A phenylalanine in a helix near the target's C-terminus stands out at this site, with side chains from both CDR1 and CDR3 of the starting nanobody gathered against it. The target is the putative Se/S carrier protein-like domain-containing protein from Caloramator mitchellensis, possibly just one domain of it. All structures and binding effects here are computed, and none are measured.

Target sequence: MRNYILFTSYNNGLRLSSILKDSGIKHTISPTPRELSTCCGISIMYEKNDEDEIKRLVEEKKVEVLGFFTLDKEIKSFYK

Starting nanobody (VHH): QVQLQESGGGLVQAGGSLRLSCAASGNIRSILIAGWYRQAPGKERELVAGINIYGSTGYADSVKGRFTISRDNAKNTVYLQMNSLKPEDTAVYYCAVLALPRGSSNIVRPYWGQGTQVTVSS

A model of the two together, with the target as the first chain:
């Protein structure tokens, strides 16, 4: 299973990624096809062990997210 | 379980229109992101259009201005209106969604339809 943060906009995903980099938290951005960059946003894949710290940062920095979700399969197959 | 059923494909003359439907049924709570893909013979599958939960849309350059994706949340259905069809639009069209099934968990799953054939004759 894979753990993802989904966003309502591309900019919110980039903002959280910058915050996670500054905090040294390992994560992967799932790329959005150029054709869909305005509609479907991005996702951030993260390690489950980091979830509580990430949730704390989201609240502290007031980052807008759609939510924290677990996927049985990698979301990348959807974005190809 | 969640099942996607595409409909509305078929044979149409160039310049014509078709409306594809993708009905989600079964154990579904919400669709977060939906998209239409297509695969022509001898080509790789390509993303054609997508729509998120808030109604924001995106399109491949090859279909911009001709195709419109939409959704009906009450029916859990996603549509692709295809206008000004060209022979190069001939393909099997697939519906795909990222959705939450019913239940207490936040486990999101990808679901794919079986595909519907669109054939555009010259």
């Amino acid at each position: 299973m894979r753990n993802y943060i989904l966003f309502t906009s591309y900019n919110n995903g980039l903002r959280l990624s910058s915050i996670l980099k500054d905090s040294g938290i390992k994560h992967t951005i799932s790329p959005t096809p150029r054709e869909l960059s305005t509609c479907c946003g991005i996702s951030i894949m993260y390690e489950k062990n980091d979830e509580d710290e990430i949730k704390r940062l989201v609240e502290e920095k007031k980052v807008e997210v759609l939510g924290f979700f677990t996927l049985d399969k990698e979301i990348k197959s959807f974005y190809k | 379980q969640v099942q996607l059923q595409e409909s509305g494909g078929g044979l149409v003359q160039a310049g014509g229109s078709l409306r594809l439907s993708c009905a989600a049924s079964g154990n579904i709570r919400s669709i977060l992101i939906a998209g239409w893909y297509r695969q022509a013979p001898g080509k790789e599958r390509e993303l054609v259009a997508g729509i998120n939960i808030y109604g924001s849309t995106g399109y491949a350059d090859s279909v911009k201005g001709r195709f419109t994706i939409s959704r009906d949340n009450a029916k859990n259905t996603v549509y692709l209106q295809m206008n000004s069809l060209k022979p190069e639009d001939t393909a099997v069209y697939y519906c795909a969604v990222l959705a939450l099934p019913r239940g207490s968990s936040n486990i999101v799953r990808p679901y794919w339809g079986q595909g519907t054939q669109v054939t555009v004759s010259s």

Numbering runs sequentially along each chain, without an antibody scheme. That phenylalanine is target F78: binder I33, A96 and L98 rest against it, and binder Y37 hydrogen bonds to its backbone. Binder L32, L100 and V108 meet target F69, while binder N106 and V108 pair backbone to backbone with target T70 on the same strand. Each round makes substitutions in the best binder so far, which I call the reference.

Round 1 combines Y54R and S56G in CDR2 with L98Y in CDR3, and predicted affinity comes out behind the starting design. Beforehand, binder Y54 and S56 only graze target L66 and C39, respectively, while binder L98 lies against target I75 and F78. The variant has no reliable pose. Tyrosine may crowd the helix, or arginine may suit its nonpolar neighbor poorly, but the effects cannot be separated.

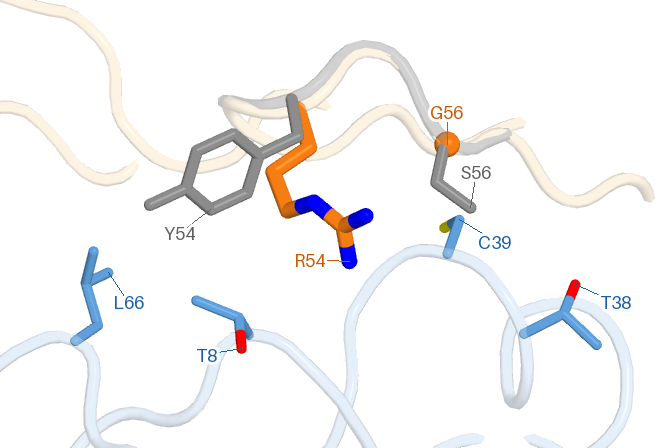
Y54R and S56G laid onto the reference pose near target T8, T38, C39 and L66, with old side chains gray, new ones orange and target residues blue. The close-ups each come from a single predicted structure, whose polar contacts are dashed; the text follows the consensus of the predictions, so the two can differ.

Round 2 tries L100F in CDR3, which is likely a setback. The leucine sits against target F69, and with phenylalanine the binder cannot be placed with confidence. Aromatic rings often pair well, but there may be too little room for another here.

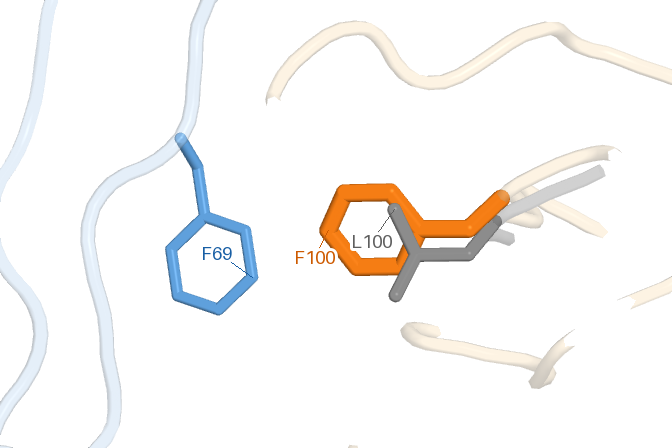
L100F beside target F69.

In round 3, L100V leaves the binder's predicted hold tighter than that of the reference. Valine keeps the contact with target F69, while binder N106 gains a hydrogen bond to target E51 and binder V108 reaches target I75. My inference is that a shorter hydrophobic side chain lets the rest of CDR3 settle closer. This variant becomes the reference.

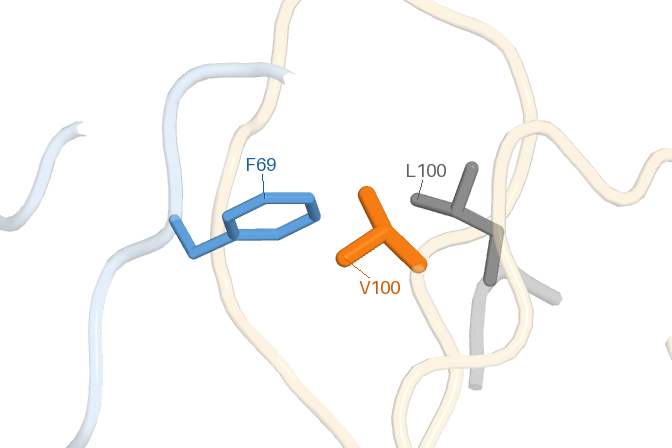
L100V beside target F69.

Round 4 tests S105G in CDR3, and predicted affinity is severely compromised. The serine has no persistent contact with the target, yet the glycine variant lacks a dependable pose. Glycine can make a loop more flexible, but the contacts do not explain this result.

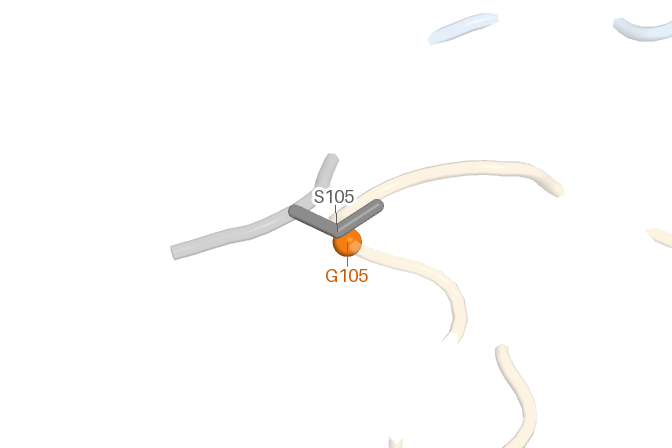
S105G, with no target residue close enough to be drawn.

Round 5 brings together S56G in CDR2 with R102P and V108A in CDR3, and computed affinity comes out far ahead of the reference. Binder position 56 still brushes target C39, and position 102 still has no steady partner. Alanine at 108 keeps the backbone bond to target T70 and the contact with L71, but gives up valine's contacts with target F69 and I75.

The pose also shifts. In the binder's framework, Y37 now meets target Y79, and L47 meets target P33 and L36. Binder L32 and I33 leave target L36, and binder I53 leaves target L66. The new framework packing plausibly helps, though this round alone cannot credit any one substitution. All three are carried forward.

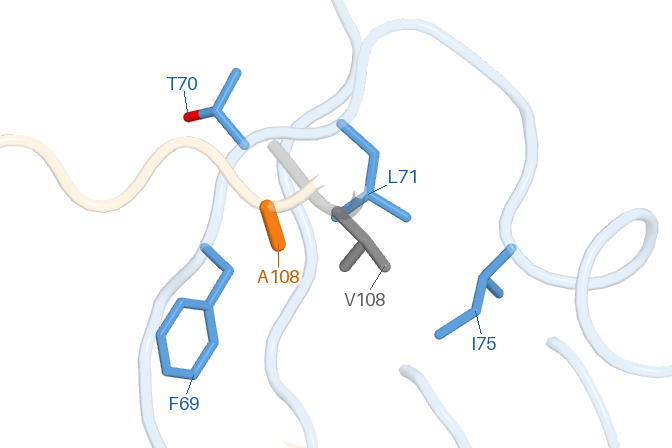
V108A among target F69, T70, L71 and I75.

Round 6 puts I51F, Y54P and T57V into CDR2, likely a major setback. In the reference, binder I51 skims target C39, binder Y54 lies against target T8 and L66, and binder T57 makes a backbone hydrogen bond to target T38. No convincing complex emerges afterward. Proline removes the aromatic surface and constrains the backbone, which makes it a suspect, though not the only one.

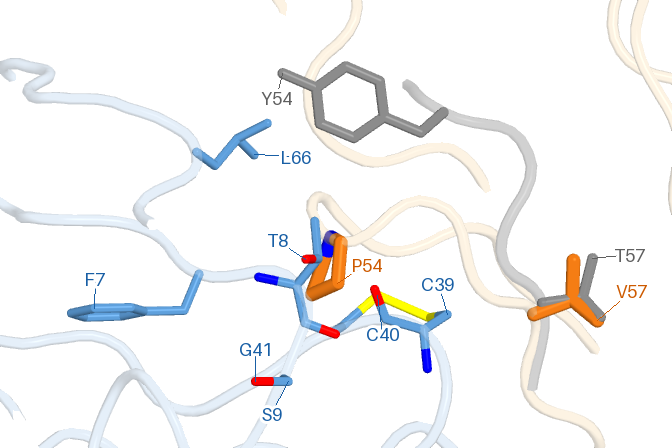
Y54P and T57V laid onto the reference pose, near target T8, C39, C40 and L66.

In round 7, N52F and T57W in CDR2 plus V100R leave the modelled hold far looser, with no trustworthy pose. Binder N52 had nestled against target T8 and C39 and hydrogen bonded to the C39 backbone, a bond phenylalanine's side chain cannot make. Tryptophan adds bulk by the bond to target T38, and arginine puts charge where valine met target F69. Any of these could contribute.

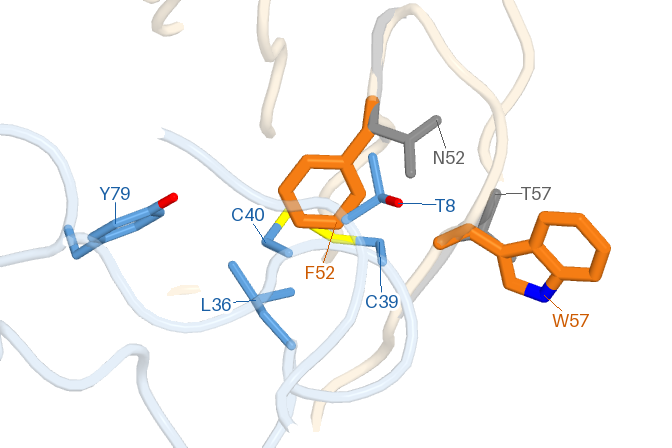
N52F and T57W laid onto the reference pose, near target T8, L36, C39, C40 and Y79.

Round 8 makes N106Y in CDR3, and expected affinity is heavily compromised. The asparagine hydrogen bonds to the backbone of target F68, rests on target F69 and pairs its own backbone with target T70. With tyrosine, the binder's placement becomes uncertain. A short amide probably fits this strand in a way a large ring cannot.

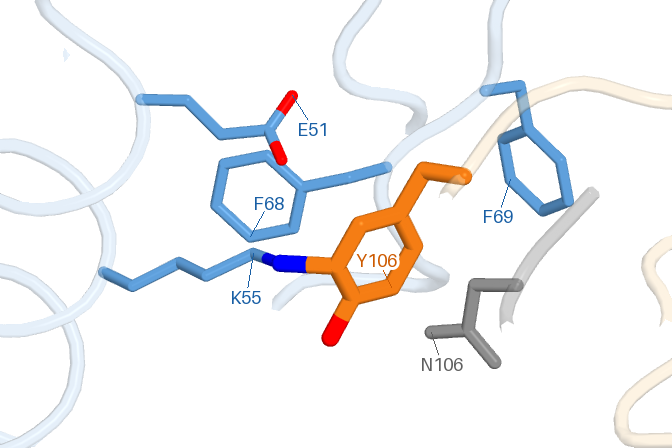
N106Y near target E51, K55, F68 and F69.

Round 9 pairs the reversions G56S and P102R with S105G, and predicted affinity comes out far behind. Binder G56 had only grazed target C39, and the other positions had no lasting contact, so the contacts cannot explain why a reliable pose disappears. Since S105G did badly alone in round 4, the reversions are not necessarily to blame.

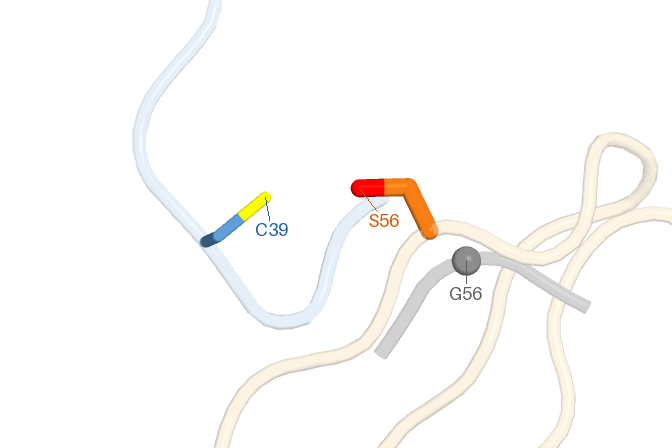
G56S beside target C39.

Round 10 changes CDR2 with G50S, G58E and Y59A, likely a large setback. Both binder glycines lightly touch target L36 and C39, with G58 also near target E35 and T38, and binder Y59 pairs its backbone with target E35. The variant cannot be positioned reliably. Added side chains may obstruct this close approach, and the glutamate may repel target E35.

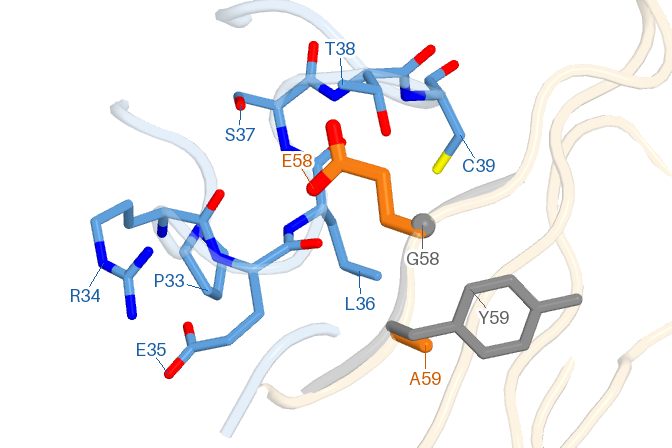
G58E and Y59A laid onto the reference pose, along the target loop from P33 to C39.

In round 11, N52V, Y59W and N106I leave the predicted hold much looser, and no credible pose remains. The binder's asparagines had bonded to the backbone at target C39 and F68, which hydrocarbon side chains cannot do. That seems the simplest explanation, although tryptophan could also disturb the backbone pairing with target E35.

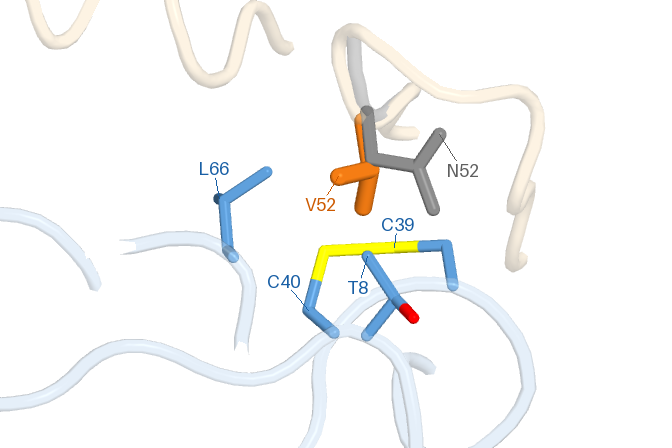
N52V laid onto the reference pose, near target T8, C39, C40 and L66.

Round 12 tests N52M alone, and computed affinity is badly compromised. The fit against target T8 and C39 gives way to an uncertain pose. Methionine is longer than asparagine and cannot replace its bond to the target backbone, so I infer that this position favors a compact polar group.

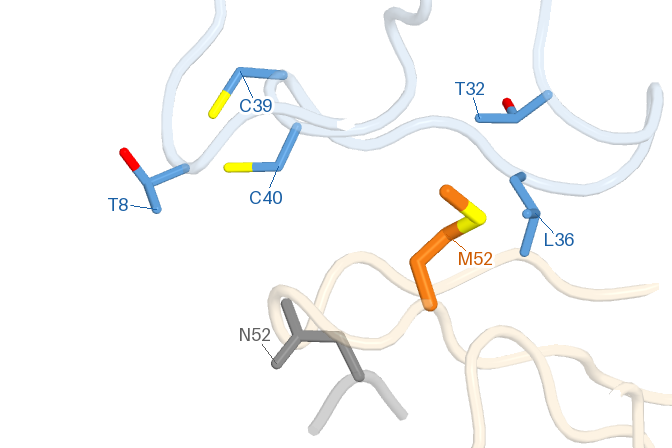
N52M near target T8, T32, L36, C39 and C40.

Round 13 makes the reversion A108V, and modelled affinity comes out far behind the reference. Valine keeps the contacts with target T70 and L71 and regains target F69 and I75, but the pose shifts. Binder L32, I53 and Y54 pick up target L36, F69 and T32, respectively, while the framework loses its packing on target Y79, P33 and L36. This suggests that alanine, in this sequence, permits a better overall seating, and that extra local contact can cost more elsewhere.

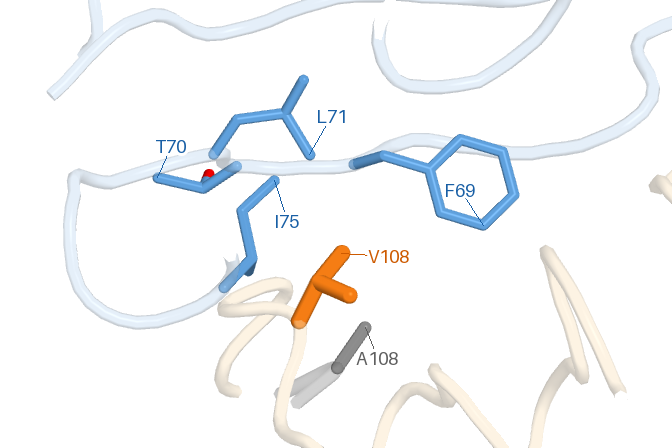
A108V among target F69, T70, L71 and I75.

Round 14 joins N52V to L98Q and R109H in CDR3, likely a serious setback, with no dependable pose. Binder position 52 again loses the amide that bonds to target C39, and glutamine puts a polar group where leucine met target F78. Binder R109 had only brushed target M1 and D72. Round 12 makes position 52 a reasonable suspect, but its share is unknown.

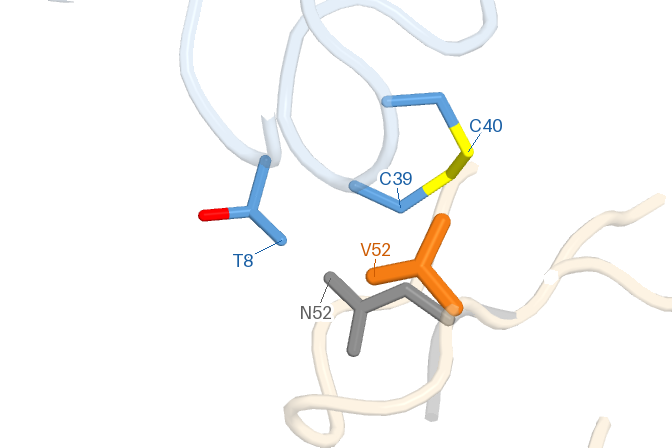
N52V laid onto the reference pose, near target T8, C39 and C40.

In round 15, G56S, P101L and A108V leave the predicted hold about as it was. Serine sits more fully against target C39, CDR3 position 101 still lacks a steady partner, and valine adds target F69 while keeping T70 and L71. Binder L32 gains target L66, but binder N52, V100 and I107 lose their packing on target T8, F69 and M1, respectively. Unlike in round 13, the framework contacts survive, so the cost of valine apparently depends on the surrounding sequence. The reference stays.

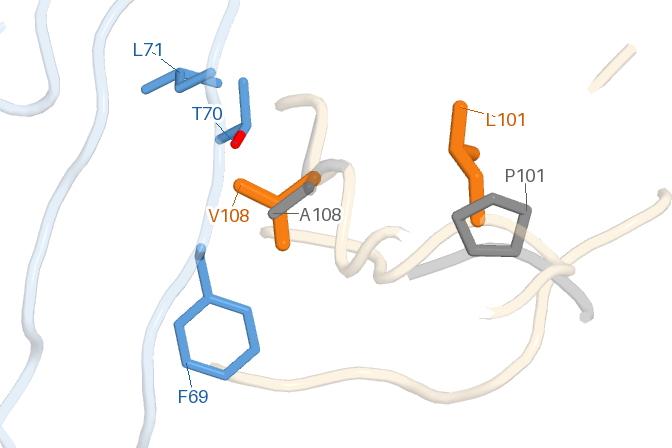
A108V and P101L, with target F69, T70 and L71.

Round 16 introduces L32Y in CDR1 with T57M and G58I in CDR2, and predicted affinity is severely compromised. Binder L32 had rested on target F69, while binder T57 and G58 ran along the target loop around T38. All three replacements are larger, so crowding could explain the absence of a convincing pose.

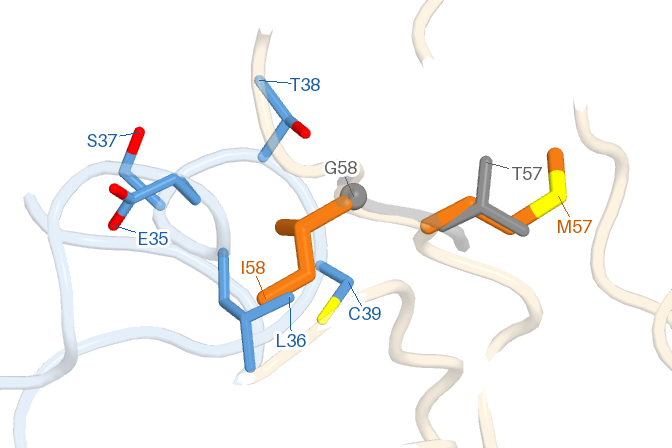
G58I and T57M laid onto the reference pose, along target E35 to C39.

Round 17 tries S30I in CDR1 with S105G and P110V in CDR3, and computed affinity comes out roughly even. Binder positions 30 and 105 make no steady contact before or after, while valine packs against target F78, which proline only grazed. Target Y79 trades binder Y37 for binder L47, which lets go of target P33. Binder Y59 loses its backbone bond to target E35, and binder D61 brings a like charge near that glutamate. Gains and losses may cancel, though the contacts do not show why S105G is tolerated here. The reference is kept.

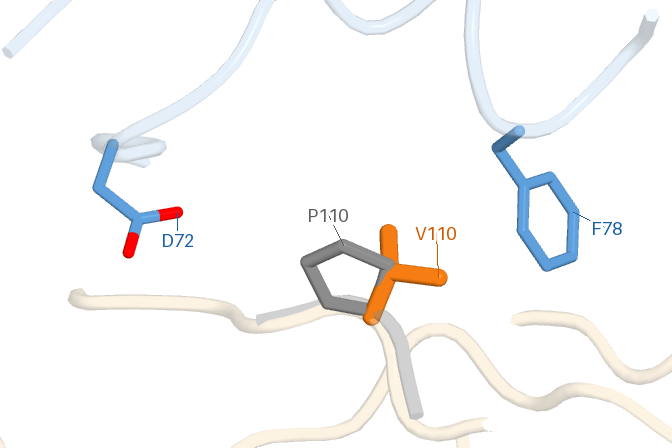
P110V near target D72 and F78.

Round 18 makes P110I alone, which is likely an improvement. Isoleucine turns proline's glancing touch on target F78 into real packing, although binder L98 leaves that ring and binder Y37 leaves target Y79. The larger hydrophobic side chain presumably covers F78 well enough to outweigh those losses. The substitution is carried forward.

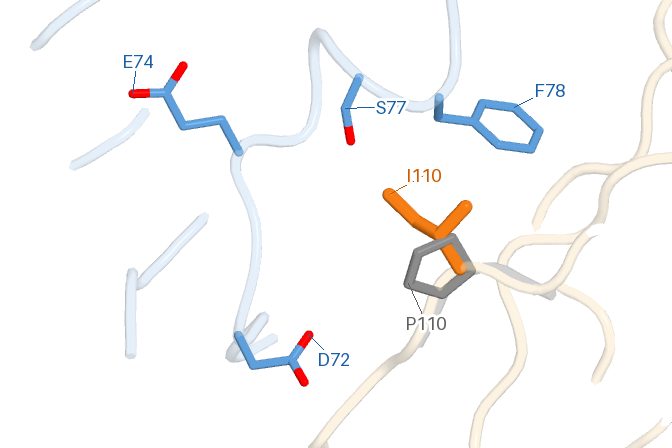
P110I near target D72, E74, S77 and F78.

The best design overall is the round 18 variant, carrying S56G, L100V, R102P, V108A and P110I. It is predicted to bind far better than the start, and its interface is modelled with confidence.

Final sequence: QVQLQESGGGLVQAGGSLRLSCAASGNIRSILIAGWYRQAPGKERELVAGINIYGGTGYADSVKGRFTISRDNAKNTVYLQMNSLKPEDTAVYYCAVLAVPPGSSNIARIYWGQGTQVTVSS

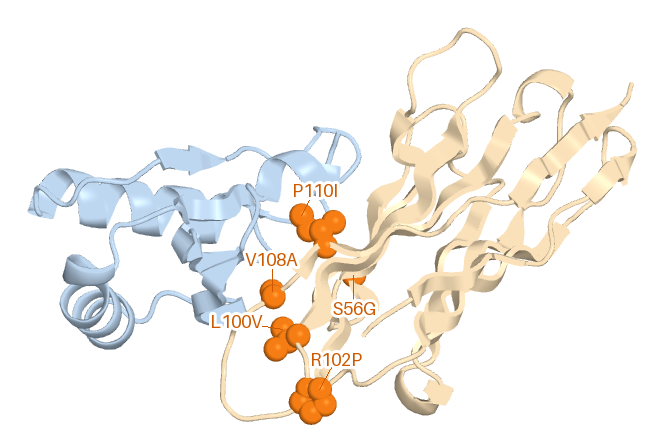
The whole final complex, with the target pale blue, the binder pale orange and side chains that differ from the start as orange spheres.

For this target, the predictions favor aliphatic cover on both phenylalanines: binder I33, A96 and I110 on target F78, and binder L32, V100 and A108 on target F69, with binder L98 on nearby target L71. Size needs choosing by position. Valine beats leucine and phenylalanine at 100, alanine is the safer choice at 108, and isoleucine beats proline at 110.

They also favor hydrogen bonds to the target's backbone. That means keeping the binder's asparagines at 52 and 106, its Y37 bond to target F78, and the backbone pairing of CDR3 with target T70 and of CDR2 with target E35. Around these, binder L47 covers target P33 and L36, binder Y54 covers target T8 and L66, and binder D61 and R109 form salt bridges with target R34 and D72, respectively.

The clearest thing the predictions disfavor is trading either asparagine for a larger, more hydrophobic residue. Added bulk at binder positions 57 and 58 also looks risky, though it appears only in combinations, and glycine at 105 is costly on its own even though that position has no steady contact with the target.